# Designing a minibinder for a GIY-YIG catalytic domain

The binder covers a surface rich in arginine and lysine, where helices, a short loop and neighbouring strands meet on a GIY-YIG catalytic domain-containing protein. All structures here are predicted, and the binding outcomes are computed from their interfaces rather than measured.

Target: MERVIYVGDAKDVIKRILTNHCRGNVEGSAFRKHVAESMGYKIKTTYRSSGSKKVRIDHPNPSEAEKKITAYIRSGKWKYVICDSYEEAHDFQWYVIERLKPLLNKDCKAWNSKNFQRCQILLNQLESSKALDCEQLKNALSGPGVYVFYHTENLNYLGDK

Starting binder: QFNFDDDDDMDFEEYMRRLLQSLRQLRQRMGGRFDDDDEDYLSYAESIYDDAQTDGYTAEDQAIFRSYFRSTYQSLYQRYLRNQ

In silico complex, binder last:
Amino acid sequence: MERVIYVGDAKDVIKRILTNHCRGNVEGSAFRKHVAESMGYKIKTTYRSSGSKKVRIDHPNPSEAEKKITAYIRSGKWKYVICDSYEEAHDFQWYVIERLKPLLNKDCKAWNSKNFQRCQILLNQLESSKALDCEQLKNALSGPGVYVFYHTENLNYLGDK
Amino acid sequence: QFNFDDDDDMDFEEYMRRLLQSLRQLRQRMGGRFDDDDEDYLSYAESIYDDAQTDGYTAEDQAIFRSYFRSTYQSLYQRYLRNQ
Repeated sequence: MERVIYVGDAKDVIKRILTNHCRGNVEGSAFRKHVAESMGYKIKTTYRSSGSKKVRIDHPNPSEAEKKITAYIRSGKWKYVICDSYEEAHDFQWYVIERLKPLLNKDCKAWNSKNFQRCQILLNQLESSKALDCEQLKNALSGPGVYVFYHTENLNYLGDK
Repeated sequence: QFNFDDDDDMDFEEYMRRLLQSLRQLRQRMGGRFDDDDEDYLSYAESIYDDAQTDGYTAEDQAIFRSYFRSTYQSLYQRYLRNQ
């Protein structure tokens, strides 16, 4: 049974999913960071010589940890909707979080949607859309919007609870 | 300005190094017009450059990153030109 794991928004949904979530590292993706923490990894912040923050998995072999996170994410499925603007997407994201109660979205805010009727239309579109994996998303049209990640594997437990 | 015409044959680490140099110069020129999203883009480029120097990326990952950074940089540079 697929579970709702994470909800997010972006100015460019497809690029966000493919570039930041389906590859890369925890510094570039709050979603990857949450997946890492749910797998039992700890996150370490250090500083580059330039003074900027460097955020990585606190592990003797961070690259192998990132590969496990990438494999988990690439084995899941995505749904998304394109919104008329990023402002609309951001408002709609909170509506979706309240309704779907995703596993990893820990921030719970009392959010009054600016347009409940519009959010209902967008949620119907989202829920009726085809779930796609990372390979299928490579050909998708993009824009500002909201995305939902689904997986059958429970993150509180790397495949077994 | 970063020239993307010959970048397909460039080593990925060198590509990211040149991109970062161009982004930092553009940030200096744009000042306050380099907003929080632009700072996130620069920070992400730094993180990918760090990892390219140690662990590398597959050819597929490199292609996705090159495409992302190219299109995002072009959009940012065009925004700069409009207000030059």

Each round applies swaps to the baseline, the best binder so far. Swapped residues always belong to the binder.

## The second helix and its neighbours

Can you tell me whether Asp51Glu + Phe65Ile improves or worsens predicted binding? Neither; it looks neutral. In helix 2, Glu51 keeps its charge but gives up the hydrogen bond to target Asn25 and the salt bridge to Arg56. In helix 3, Ile65 loses the ring's packing against target Thr19 and Arg23. The binder shifts, and new salt bridges to target Lys11 and Arg16 may compensate.

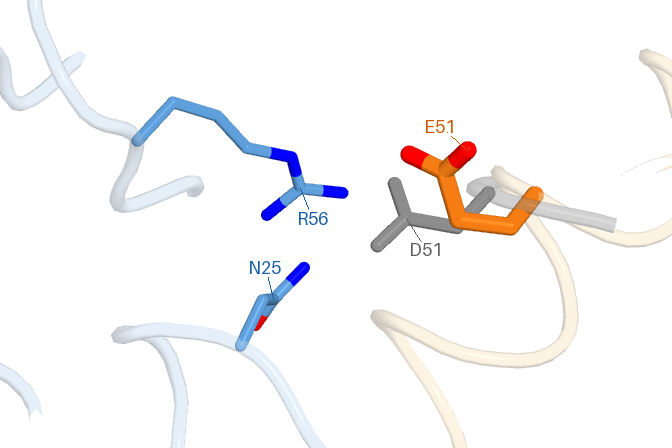
Asp51Glu beside target Asn25 and Arg56, with the old side chain gray, the new one orange and target residues blue. Dashes in these pictures mark polar contacts in a single prediction; the description keeps to bonds found in a majority of the models.

Suppose Glu46Asp + Asp51Asn + Asp61Leu were introduced. What would happen to binding? It would probably weaken sharply. No reliable pose emerges. Glu46 only grazed the target, but Asp51 paired with target Arg56, and Asp61 of helix 3 with target Arg23 and Arg74. Uncharged replacements cannot form those salt bridges.

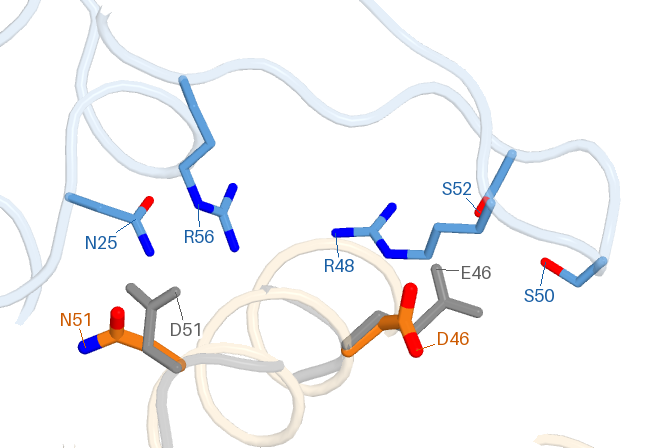
Asp51Asn and Glu46Asp, overlaid on the earlier pose, near target Asn25, Arg48 and Arg56.

Does Ser47Trp + Asp51Glu + Asp61Tyr bring stronger predicted binding than the baseline? No, it is much weaker. The binder's placement becomes uncertain. Glu51 was tolerated earlier, so suspicion falls on Asp61's lost charge or on tryptophan crowding the spot where Ser47 met target Glu27 and Arg56.

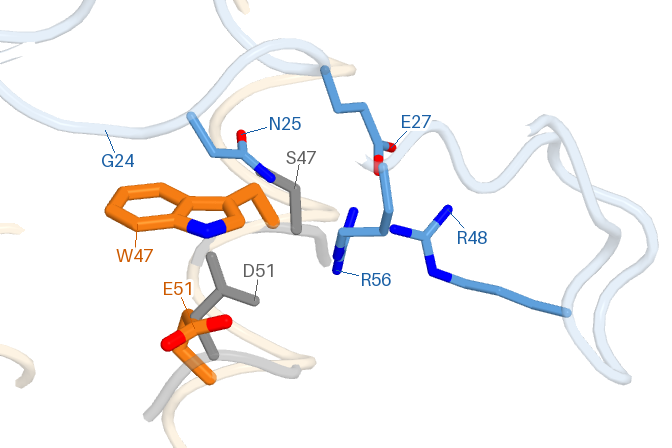
Ser47Trp and Asp51Glu near target Asn25, Glu27 and Arg56.

Would Ser47Asp + Asp50Ala + Asp55Pro disrupt binding? Yes, severely, by prediction. Asp47 pairs with target Arg48 but puts negative charge beside target Glu27. Ala50 forfeits salt bridges to target Arg48 and Arg56, and Pro55 in the loop leaves target Ser63. Repulsion and lost pairing may both contribute.

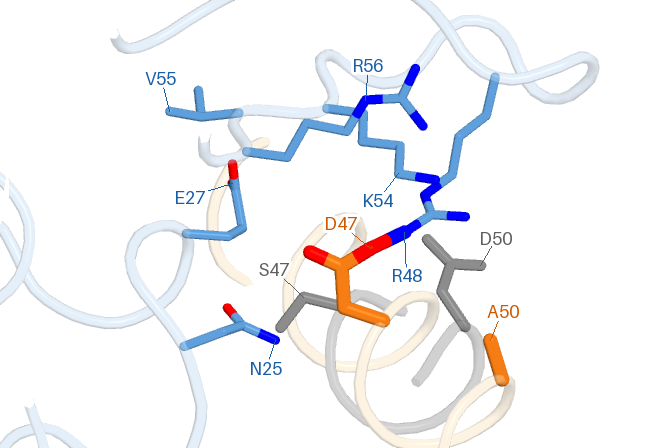
Ser47Asp and Asp50Ala near target Glu27, Arg48 and Arg56.

Does Asp37Glu + Asp50Glu + Phe65Tyr improve or worsen predicted binding? Neither, apparently. The longer acids preserve the salt bridges, Glu37 to target Lys11 and Glu50 to target Arg48 and Arg56. Tyr65 packs as phenylalanine did, adding a hydrogen bond to the backbone of target Gly24.

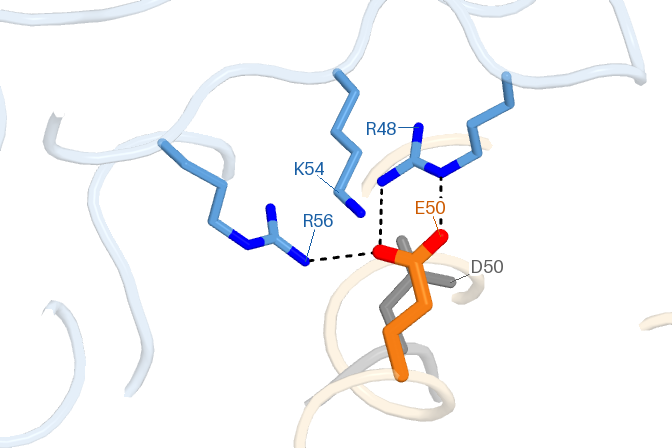
Asp50Glu near target Arg48, Lys54 and Arg56.

Suppose the binder carried Tyr44Ser + Glu46His + Glu60Arg. What would happen? Binding would probably fall steeply. It finds no dependable position. Serine removes a ring that rested on target Thr19, Asn20 and Gly28, and histidine removes an acid near target Arg48. Arginine reverses the charge that paired with target Lys138, plausibly causing repulsion.

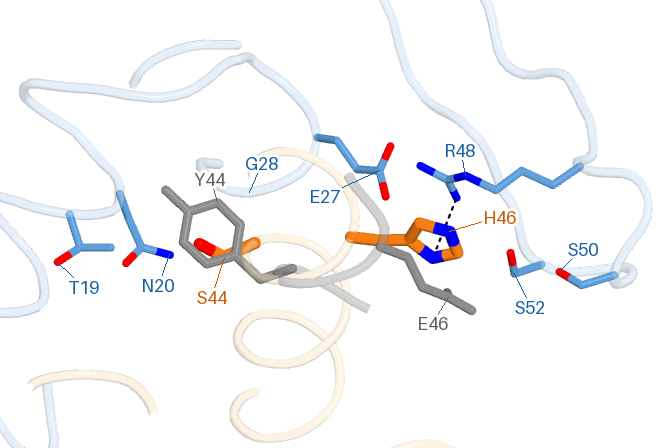
Tyr44Ser and Glu46His near target Thr19, Asn20 and Arg48.

Does Tyr44Ile + Ser47Asp strengthen predicted binding? No, it weakens greatly. The modelled arrangement is unreliable. Isoleucine cannot replace tyrosine's hydrogen bond to the backbone of target Thr19, and Asp47 may again be repelled by target Glu27.

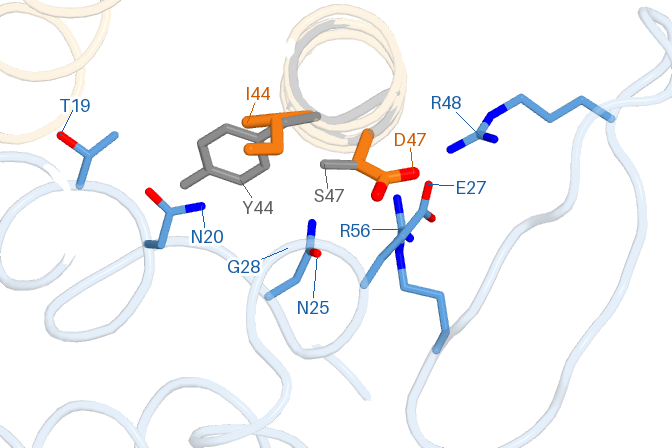
Ser47Asp and Tyr44Ile, overlaid on the earlier pose, near target Thr19 and Glu27.

## The second helix and the adjoining loop

Would Asp50Glu + Gly56Glu disrupt binding? No, it is predicted to enhance it. Glu50 retains the salt bridges to target Arg48 and Arg56. In the loop, Glu56 hydrogen-bonds to target Ser63 where glycine made no lasting contact, and binder Tyr57 settles against target Gly24. The loop may explain the gain, though neither swap is tested alone. Both enter the baseline.

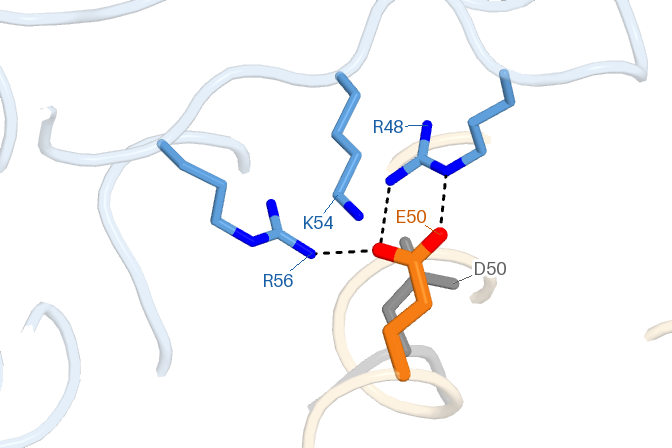
Asp50Glu beside target Arg48, Lys54 and Arg56.

Can you tell whether Ser47Gly + Asp51Met helps or harms predicted binding? It harms it greatly. Glycine loses serine's hydrogen bond to target Asn25 and its packing on Glu27. Met51 merely leans on Asn25 where aspartate hydrogen-bonded, leaving that polar side chain without either partner.

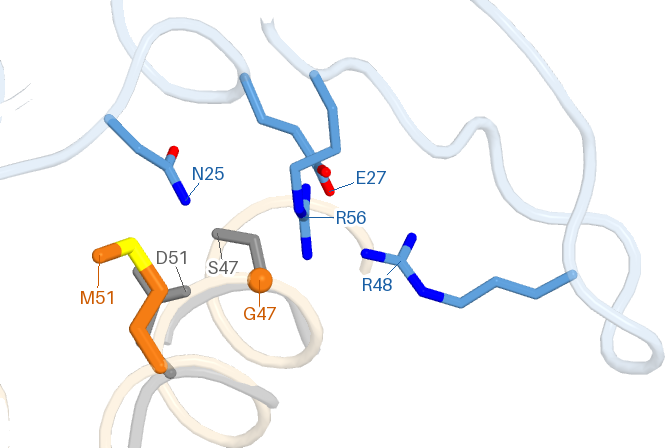
Ser47Gly and Asp51Met near target Asn25, Glu27 and Arg56.

Suppose Glu46Lys + Glu50Gln + Tyr57Met were made. How would binding respond? It would probably drop sharply. No convincing complex forms. Both glutamates paired with target Arg48, so neutralising one and reversing the other likely turns attraction into repulsion. The ring resting on target Gly24 also goes.

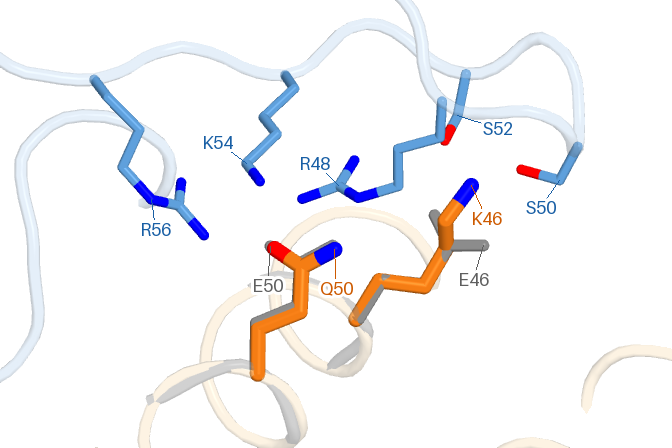
Glu50Gln and Glu46Lys, overlaid on the earlier pose, near target Arg48 and Arg56.

Does Ser47Gly + Asn83Gln bring stronger binding? No, predicted binding roughly matches the baseline. Gly47 trades serine's contacts for a backbone hydrogen bond to target Arg56, with which Asp51 also pairs again. Position 83, in helix 3, stays off the interface. This implicates Met51 in the earlier loss with Gly47.

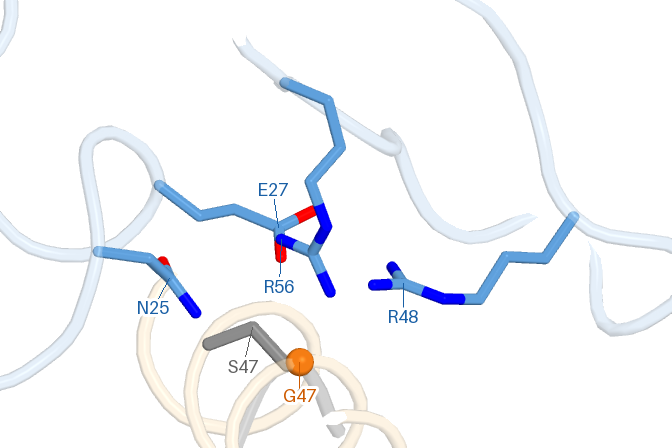
Ser47Gly near target Asn25, Glu27 and Arg56.

Would Tyr44Asn + Glu56Asp + Tyr57Arg disrupt binding? No, predicted binding looks undisturbed. Asn44 only brushes target Asn20, and the shorter Asp56 loses the bond to target Ser63. Arg57, however, replaces ring packing with hydrogen bonds to the backbone of target Arg23 and Gly24, perhaps offsetting this. Tyr44 seems replaceable in this setting.

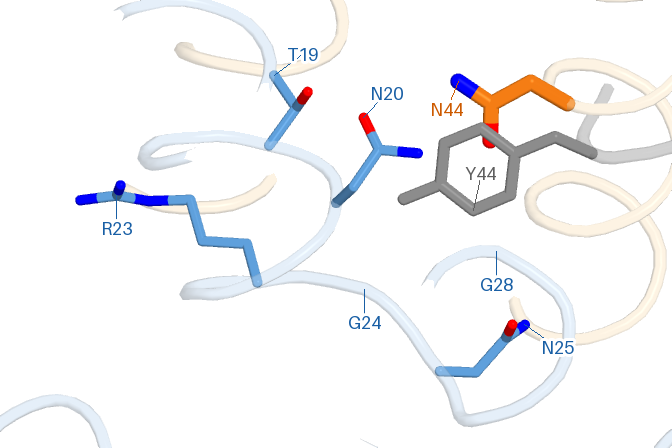
Tyr44Asn near target Thr19, Asn20 and Gly28.

Does Glu46Thr + Asp51Asn + Ile64Leu improve or worsen predicted binding? It worsens it considerably. Thr46 still touches target Arg48 but cannot form the salt bridge, and Asn51 loses the hydrogen bond to target Asn25. Leu64 packs against target Arg23 as isoleucine did, making the lost acids the likelier cause.

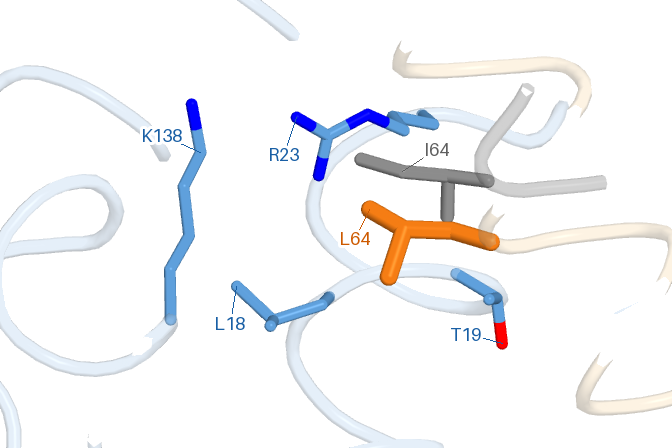
Ile64Leu near target Thr19 and Arg23.

## Across the three helices

Suppose Tyr15Phe + Arg24Phe + Ser47Gly were introduced. What would happen to binding? It would likely improve. In helix 1, position 15 stays clear of the target, but Phe24 packs against target Ser50, where arginine had no steady partner. Binder Arg27 now hydrogen-bonds to that serine's backbone, and Gly47's backbone bonds to target Arg56. Since Gly47 appeared in a neutral round, helix 1 may supply the gain, though no swap is isolated. All three join the baseline.

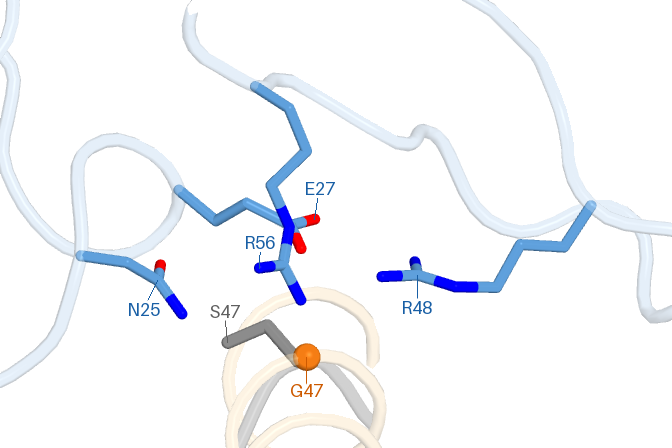
Ser47Gly beside target Asn25, Glu27, Arg48 and Arg56.

Does Gly32Pro + Tyr49Leu + Asp51Met give stronger predicted binding? No, binding weakens. Loop position 32 and helix position 49 make no lasting target contact before or after. Met51 loses aspartate's links to target Asn25 and Arg56, and Gly47's bond to Arg56 disappears too.

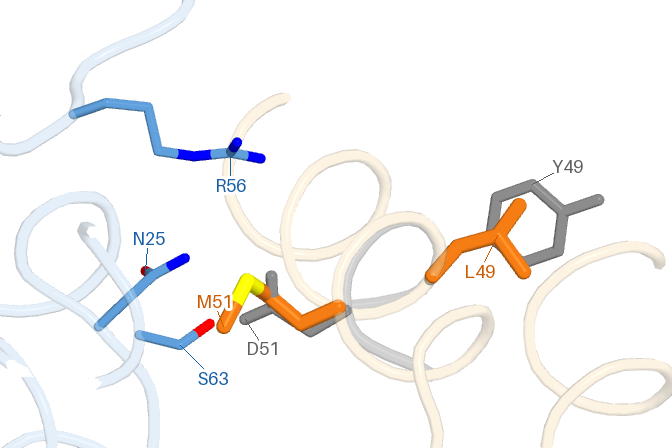
Asp51Met and Tyr49Leu near target Asn25, Arg56 and Ser63.

Would Ile48Phe + Glu60Phe + Asp61Trp disrupt binding? Yes, a severe loss is expected. The binder has no well-defined placement. Ile48 only skimmed target Gly24 and Asn25, but the acids together paired with target Arg23, Arg74 and Lys138. Bulky rings offer no countercharge and may crowd the site.

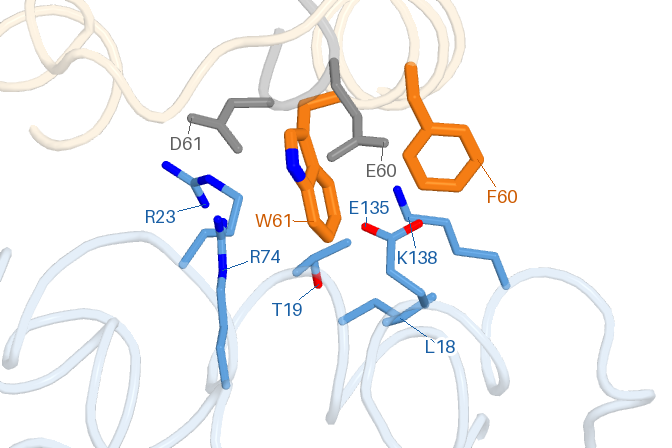
Asp61Trp and Glu60Phe near target Arg23, Arg74 and Lys138.

Can you tell me whether Asp51Met + Arg70Lys improves or worsens predicted binding? It worsens it. Position 70, in helix 3, stays out of contact, while Met51 again gives up the bonds to target Asn25 and Arg56. The recurring loss strongly suggests that methionine suits this polar site poorly.

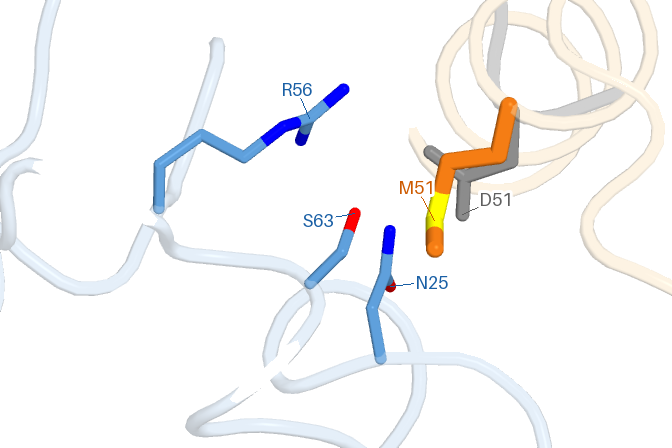
Asp51Met near target Asn25, Arg56 and Ser63.

Suppose Glu50Asp + Asp51Asn + Glu60Asp were introduced. What would happen to binding? It would probably weaken greatly. The shorter Asp50 keeps target Arg48 and Arg56 but misses Lys54, and Asp60 keeps target Lys138 but misses Arg23. Asn51 loses the bonds to target Asn25 and Arg56. Both reach and charge may matter.

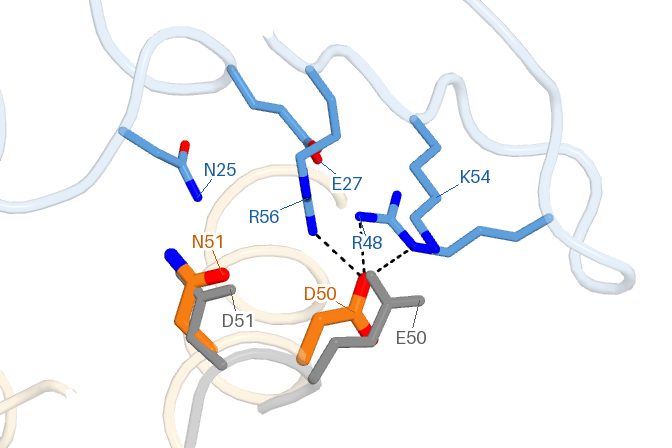
Glu50Asp and Asp51Asn near target Asn25, Arg48, Lys54 and Arg56.

## What this target wants

The best design carries Tyr15Phe + Arg24Phe + Ser47Gly + Asp50Glu + Gly56Glu, and its predicted binding is far better than the starting binder's.

Final binder: QFNFDDDDDMDFEEFMRRLLQSLFQLRQRMGGRFDDDDEDYLSYAEGIYEDAQTDEYTAEDQAIFRSYFRSTYQSLYQRYLRNQ

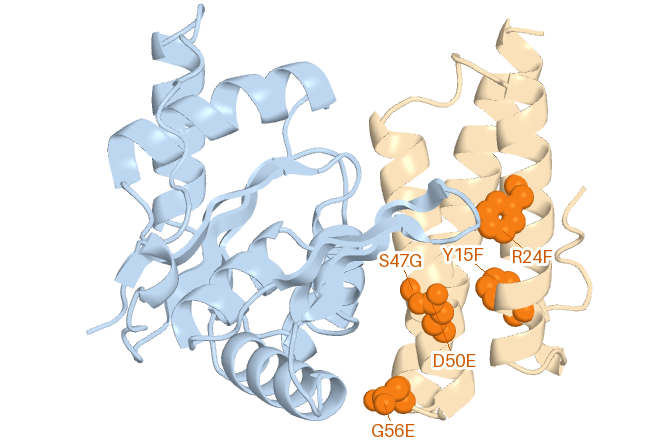
The final complex, with the target pale blue, the binder pale orange and side chains that differ from the start as orange spheres.

The predictions favor acids facing the target's basic patches: Glu46 and Glu50 by target Arg48, Glu50 and Asp51 by target Arg56, and Glu60 and Asp61 by target Arg23, Arg74 and Lys138. The evidence is clearest at binder position 51, where glutamate is tolerated but every variant with asparagine or methionine fares worse.

They also favor a small residue at binder position 47, glycine or serine. Binder Tyr44, Ile64, Phe65 and Tyr68 cover the area around target Thr19 and Arg23, although positions 44 and 65 allow some change. At the edges, Phe24 against target Ser50 and Glu56 reaching target Ser63 accompany the gains.

Because swaps come in groups, individual blame is inferred. Still, the predictions argue against neutralising or reversing the interface acids, replacing them with bulky rings, or putting bulk or negative charge at binder position 47, beside target Glu27.